Biochemist: The target is an SRPBCC family protein from Microbacteriaceae: MIRSESSVEVPRSAEDVFAFLADGTNNVKWRSGVHAIRHVRGRGVGAEFEQLLTGPGGRTMRANYRVVTSKEPTLLEFEVTAGPARPRGSFTITTVSSASCRVLFKIELEPQGVMKFVRGMIEAQVAAEVAAIQNLPRAMRNA

The starting minibinder is: SRQIIEILPNGWVRVSDPDDPDDYVAELDPPAMEQPYDEGESAETFWLRVLYDNIVKPLLERLRQ

Structural biologist: None of these binders has been made or tested, so structures and outcomes alike are predictions.

Biochemist: The first round swaps Gln3Phe, Phe46Trp and Arg49Glu into the binder. Is it predicted to bind less well than the starting baseline?

Structural biologist: Yes, less well. Originally Gln3 touches target Gly113 and Phe117, Phe46 rests against target Arg59, Met61 and Pro84, and Arg49 sits near that same arginine. Glutamate could relieve the charge repulsion, but the variant cannot be placed reliably, leaving the cause unclear.

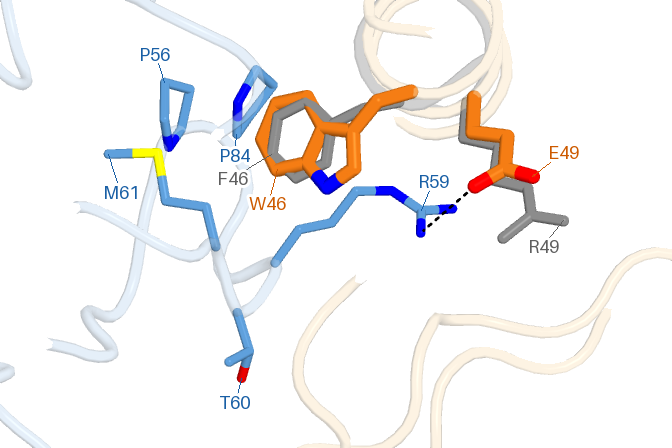
Phe46Trp and Arg49Glu near target Arg59, Met61 and Pro84, with old side chains gray, new ones orange and target residues blue. In every panel, a dashed line is a polar contact in that particular model; the text goes by what most predictions agree on, which may be fewer bonds.

Biochemist: With Ile4His, Glu39Tyr, Leu48Val and Arg49Glu, would you expect a stronger or weaker binder?

Structural biologist: Weaker. Tyrosine cannot keep Glu39's salt bridge to target Arg62, which may matter. Leu48 only grazes target Val114, and Ile4 has no lasting contact. The new arrangement is uncertain.

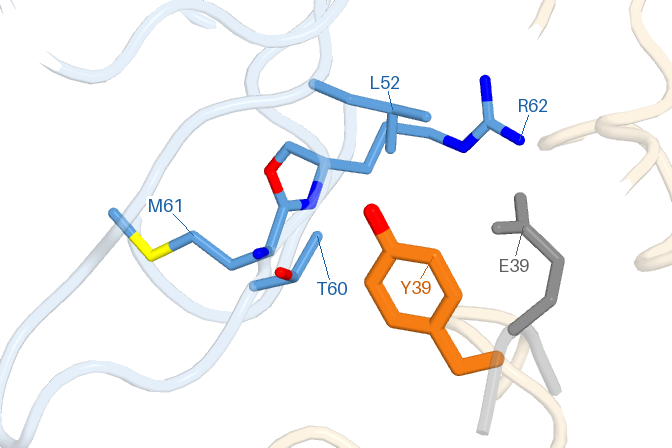
Glu39Tyr near target Thr60, Met61 and Arg62.

Biochemist: Quick check on Ile4Tyr, Val25Trp, Phe46Val and Leu51Phe: predicted gain, loss or wash?

Structural biologist: Loss, with no dependable placement. In the binder's second helix, valine shrinks the side chain facing target Met61, while phenylalanine may crowd target Phe117 and Val118, where Leu51 fits.

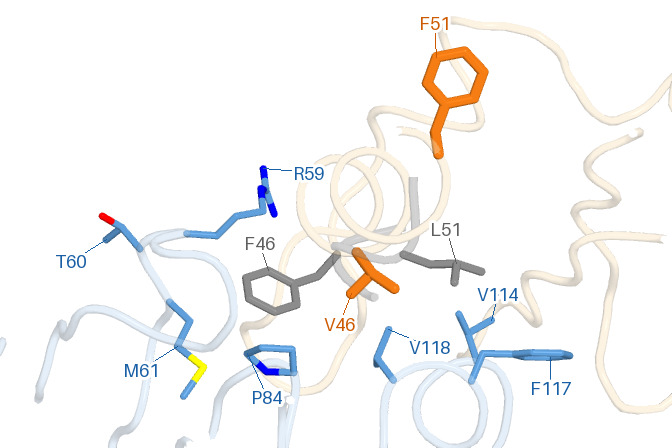
Leu51Phe and Phe46Val near target Met61, Phe117 and Val118.

Biochemist: Does Ser16Thr bind less well than the baseline in the model?

Structural biologist: No, far better, so it becomes the baseline. Ser16, in the binder's second strand, has no lasting contact, and threonine only brushes target Phe117. However, binder Gln3 gains a hydrogen bond to Phe117's backbone, and binder Asp20 and Asp22 form salt bridges with target Lys116. Threonine suits strands, so it may help position these residues.

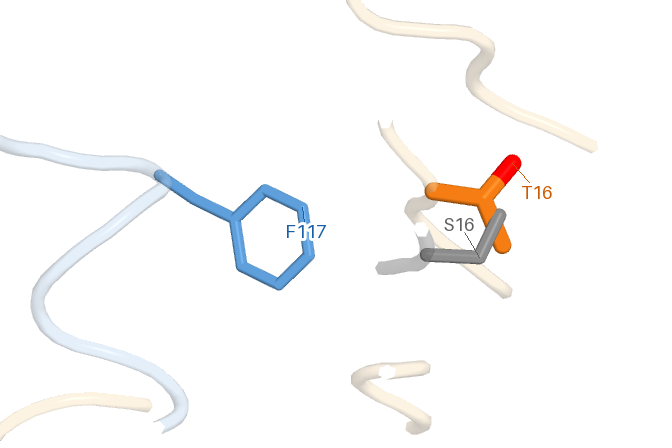
Ser16Thr beside target Phe117.

Biochemist: Would Thr16Phe, Ala43Tyr, Trp47Val and Arg49Glu be predicted stronger or weaker?

Structural biologist: Much weaker. Binder Trp47 nestles among target Pro56, Pro84, Val114, Met115, Val118 and Ile122, and hydrogen-bonds to Pro84's backbone. Valine can neither fill that space nor make that bond. It is a likely culprit, though the swaps come together and the structure is unreliable.

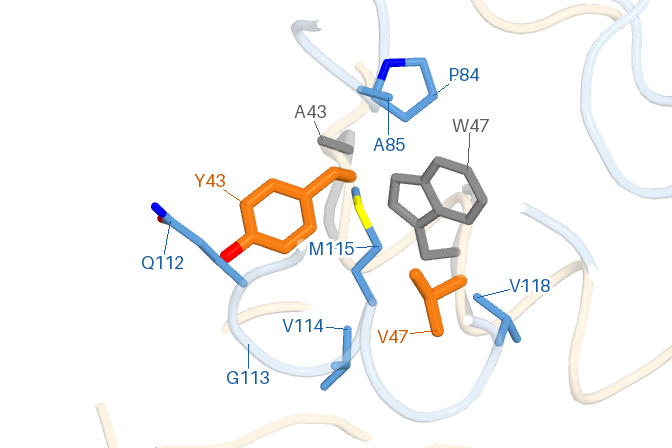
Trp47Val and Ala43Tyr near target Pro84, Val114 and Met115.

Biochemist: Asp22Val, Phe46Asn, Arg49Leu and Leu51Met: computed gain, loss or wash?

Structural biologist: A large loss, without a trustworthy structure. Valine removes a charge paired with target Lys116, and asparagine replaces the ring against target Met61 and Pro84 with a small polar group. Either could hurt.

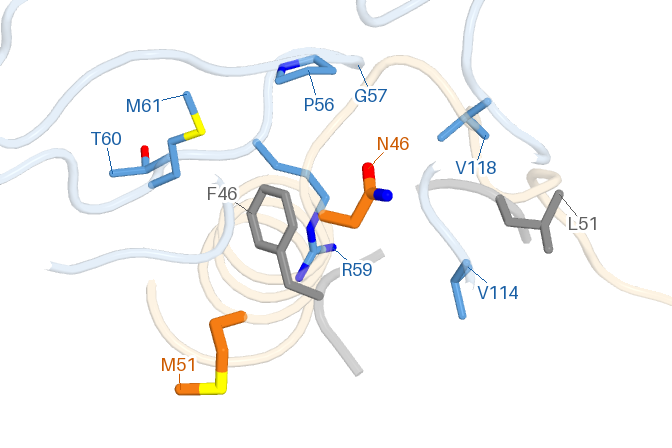
Phe46Asn and Leu51Met near target Met61, Val114 and Val118.

Biochemist: Is the variant with Tyr24Phe, Leu48Phe, Arg49Leu and Ile55Leu expected to bind less well?

Structural biologist: Yes, far less well. In the baseline, Tyr24 covers target Gly113, Val114 and Phe117, Leu48 meets Val114, and Ile55 skims Phe117 and Val118. The replacements are all hydrophobic, so shape may matter, but no convincing complex emerges to explain it.

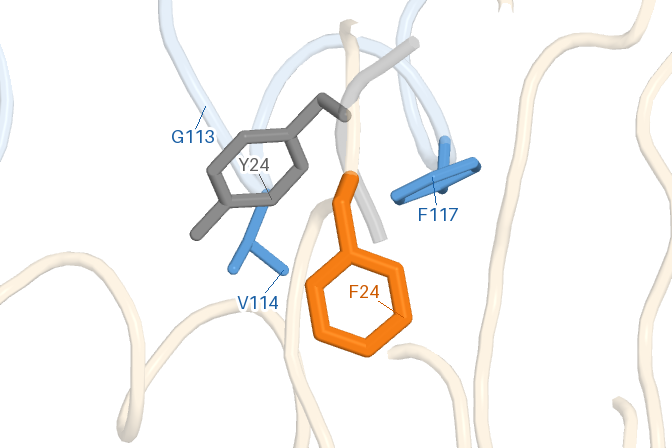
Tyr24Phe near target Gly113, Val114 and Phe117.

Biochemist: Do Tyr24Val, Ala26Asp and Glu41Asn give a stronger or weaker prediction?

Structural biologist: Much weaker. Tyr24 and Ala26 lose their contacts with target Phe117, and Glu41's salt bridge to target Arg59 disappears. The binder shifts, pulling its Gln3 and Val15 off Phe117 too. A smaller side chain and a new charge plausibly suit that hydrophobic ring poorly.

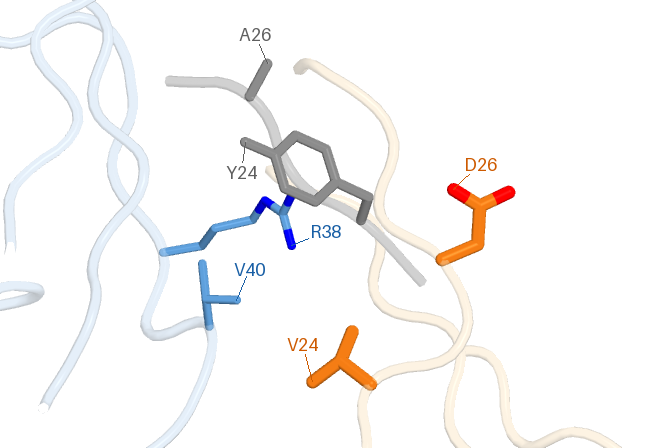
Tyr24Val and Ala26Asp, with the old binder overlaid on the new pose near target Arg38 and Val40.

Biochemist: Predicted gain, loss or wash for Asp17Arg, Asp20Gln and Arg49Gln?

Structural biologist: A large loss. Gln49 still touches target Arg59, but position 20 loses its bridge to target Lys116, and position 17 its faint contact with Phe117. The binder moves, bringing its Trp12 against target Ala36, Ile37 and Glu50. A less acidic loop may be a poorer partner for Lys116.

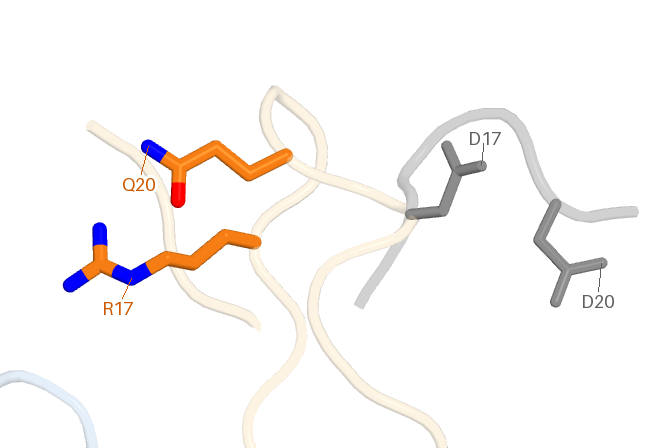
Asp17Arg and Asp20Gln, with no target residue close enough to be drawn.

Biochemist: Is Arg49Tyr alone predicted to bind less well?

Structural biologist: No, about as well, so the baseline stays. Tyrosine keeps the contact with target Arg59 and removes the like-charge pairing, which suggests that repulsion costs little.

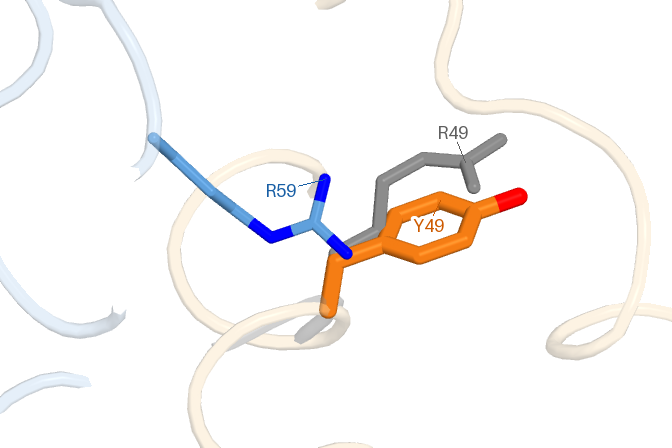
Arg49Tyr beside target Arg59.

Biochemist: With Asp23Gly, Glu41Asp, Phe46Trp and Arg49Tyr, would you expect stronger or weaker binding?

Structural biologist: Stronger, and all four carry forward. Trp46 keeps phenylalanine's contacts, reaches target Pro56 and hydrogen-bonds to target Thr60's backbone, which phenylalanine's ring cannot do. Tyr49 stays against target Arg59, the shorter Asp41 loses its bridge there, and position 23 remains out of contact. Trp46 is a plausible contributor, but it isn't isolated, and it also appears in the weaker first round.

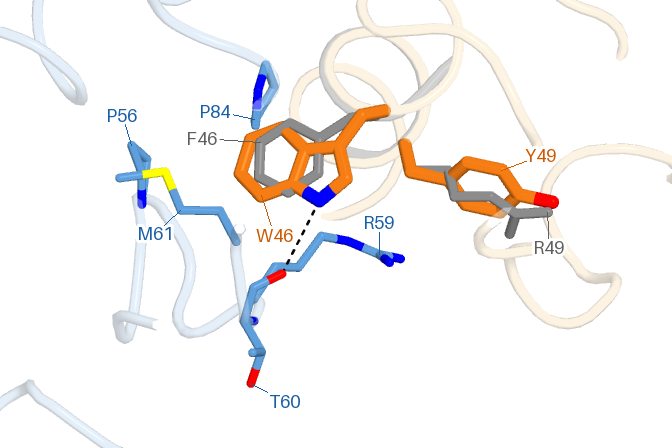
Phe46Trp and Arg49Tyr near target Pro56, Arg59 and Thr60.

Biochemist: Val15Phe, Asp20Thr, Tyr37Gln and Ala43Val: modelled gain, loss or wash?

Structural biologist: A large loss. Val15 meets target Phe117 and Ala43 meets target Pro84, so larger side chains may not fit. Threonine also forfeits Asp20's pairing with target Lys116. The placement is too doubtful to separate these explanations.

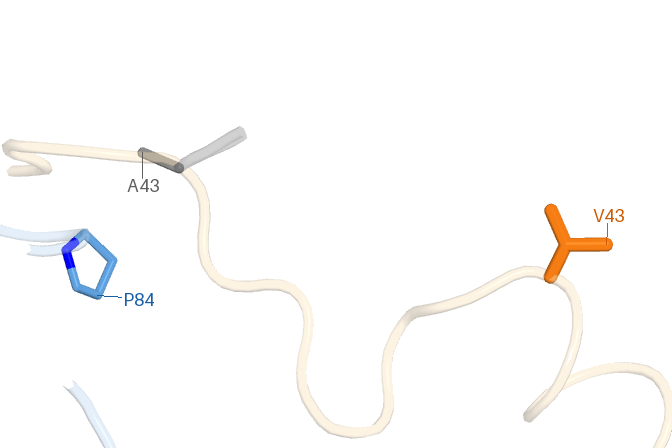
Ala43Val beside target Pro84.

Biochemist: Does Gln3Phe alone bind less well, by prediction?

Structural biologist: No, about the same, and the baseline keeps glutamine. Phenylalanine still touches target Phe117 but loses the hydrogen bond to its backbone. Either that bond adds little or ring contact compensates.

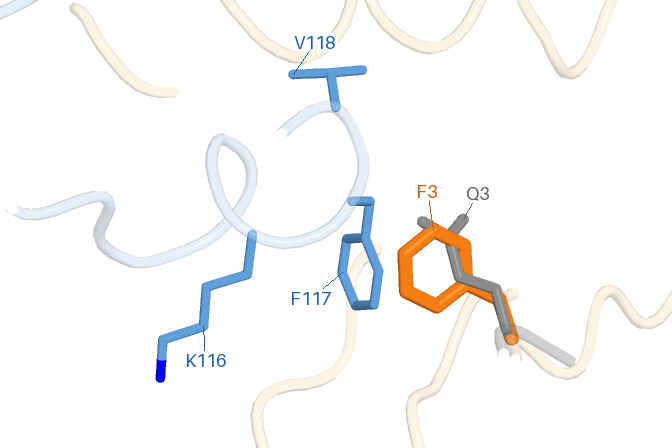
Gln3Phe near target Lys116, Phe117 and Val118.

Biochemist: Would you expect Asp20Gln, Tyr24Trp, Ala26Trp and Leu51Ile to be stronger or weaker?

Structural biologist: Much weaker, with no credible arrangement. Glutamine removes a charge facing target Lys116. The tryptophans may overcrowd target Phe117, and isoleucine branches differently from the leucine that fits against target Val114, Phe117 and Val118.

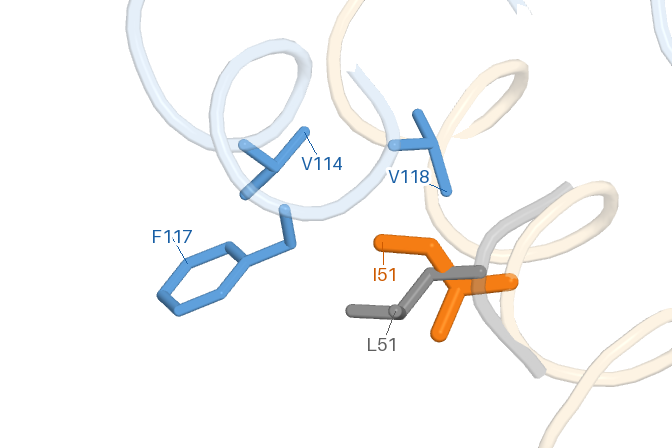
Leu51Ile near target Val114, Phe117 and Val118.

Biochemist: And Glu44Phe: predicted gain, loss or wash?

Structural biologist: A large loss. Glu44, in the binder's second helix, only grazes target Val114. A ring might seem a better partner for valine, yet the binder can no longer be placed reliably. The contacts don't explain why.

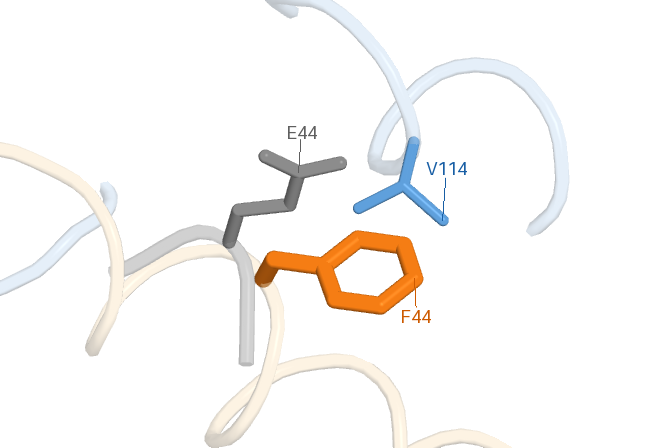
Glu44Phe beside target Val114.

Biochemist: Is Tyr24Val by itself expected to bind less well?

Structural biologist: Yes, far less well. Valine loses tyrosine's contacts with target Gly113, Val114 and Phe117. Binder Asp22 also lets go of target Lys116, and binder Ala26 of Phe117. The tyrosine seems both to cover this surface and to hold its neighbours in place.

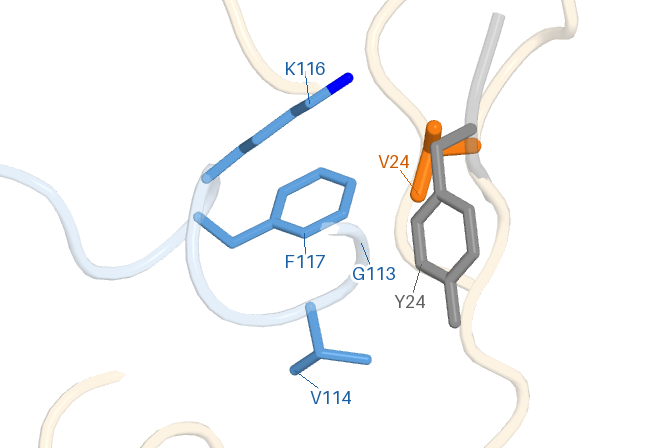
Tyr24Val near target Gly113, Val114, Lys116 and Phe117.

Biochemist: Are Gln3Asn, Pro31Ala and Gln35Glu predicted to make a stronger or weaker binder?

Structural biologist: Stronger, and all three are kept. Asn3 preserves the contact and backbone hydrogen bond with target Phe117, while positions 31 and 35 stay off the target. Binder Asp17 now settles against Phe117, and binder Glu44 against target Val114. The fit may be snugger, but no single swap can be credited.

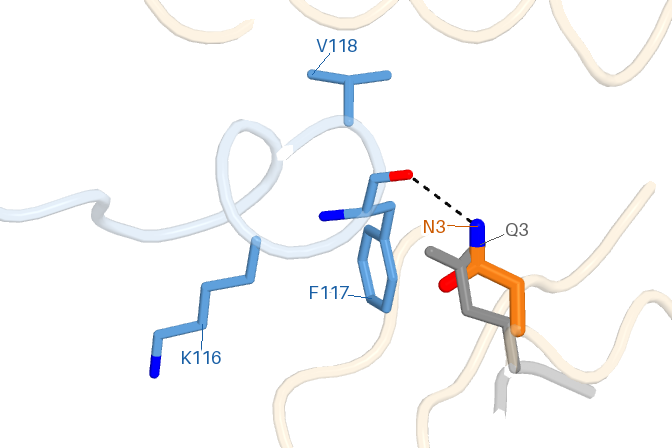
Gln3Asn near target Lys116, Phe117 and Val118.

Biochemist: Which design is best overall?

Structural biologist: That one, with a confidently modelled interface and far better predicted binding than the start: SRNIIEILPNGWVRVTDPDDPDGYVAELDPAAMEEPYDEGDSAETWWLYVLYDNIVKPLLERLRQ

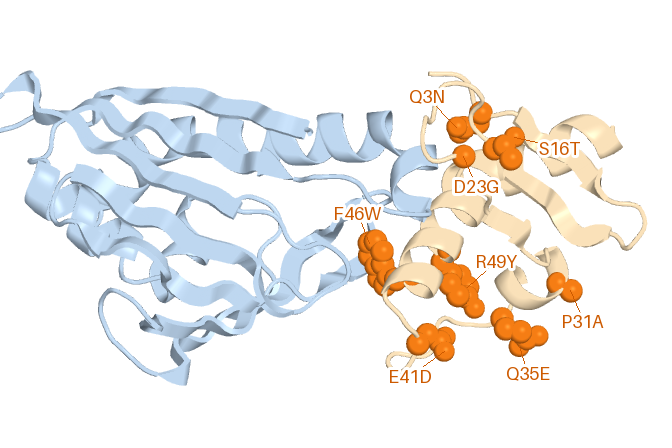
The final complex, with the target pale blue, the binder pale orange and side chains changed from the start as orange spheres.

Biochemist: So what does this target want from a binder?

Structural biologist: The predictions favor close hydrophobic coverage of the target helix spanning Val114 to Ile122. Binder Trp47 fills the space between that helix and target Pro56 and Pro84, with Leu48, Val50 and Leu51 alongside. Around target Phe117, they favor binder Tyr24, compact Val15 and Ala26, and threonine at 16, while position 3 tolerates an amide or a ring.

Polar partners complete the modelled interface. Binder Asp20 and Asp22 pair with target Lys116, binder Asp53 pairs with target Arg59, and binder Trp46 and Trp47 hydrogen-bond to the target backbone. Binder position 49 accepts arginine or tyrosine.

The clearest things to avoid in the binder are valine at 24 and phenylalanine at 44. Less certainly, because those swaps come in groups, the predictions disfavor removing the acids at 20 and 22, shrinking the aromatics at 46 and 47, enlarging 15, 26 or 43, or replacing Leu51.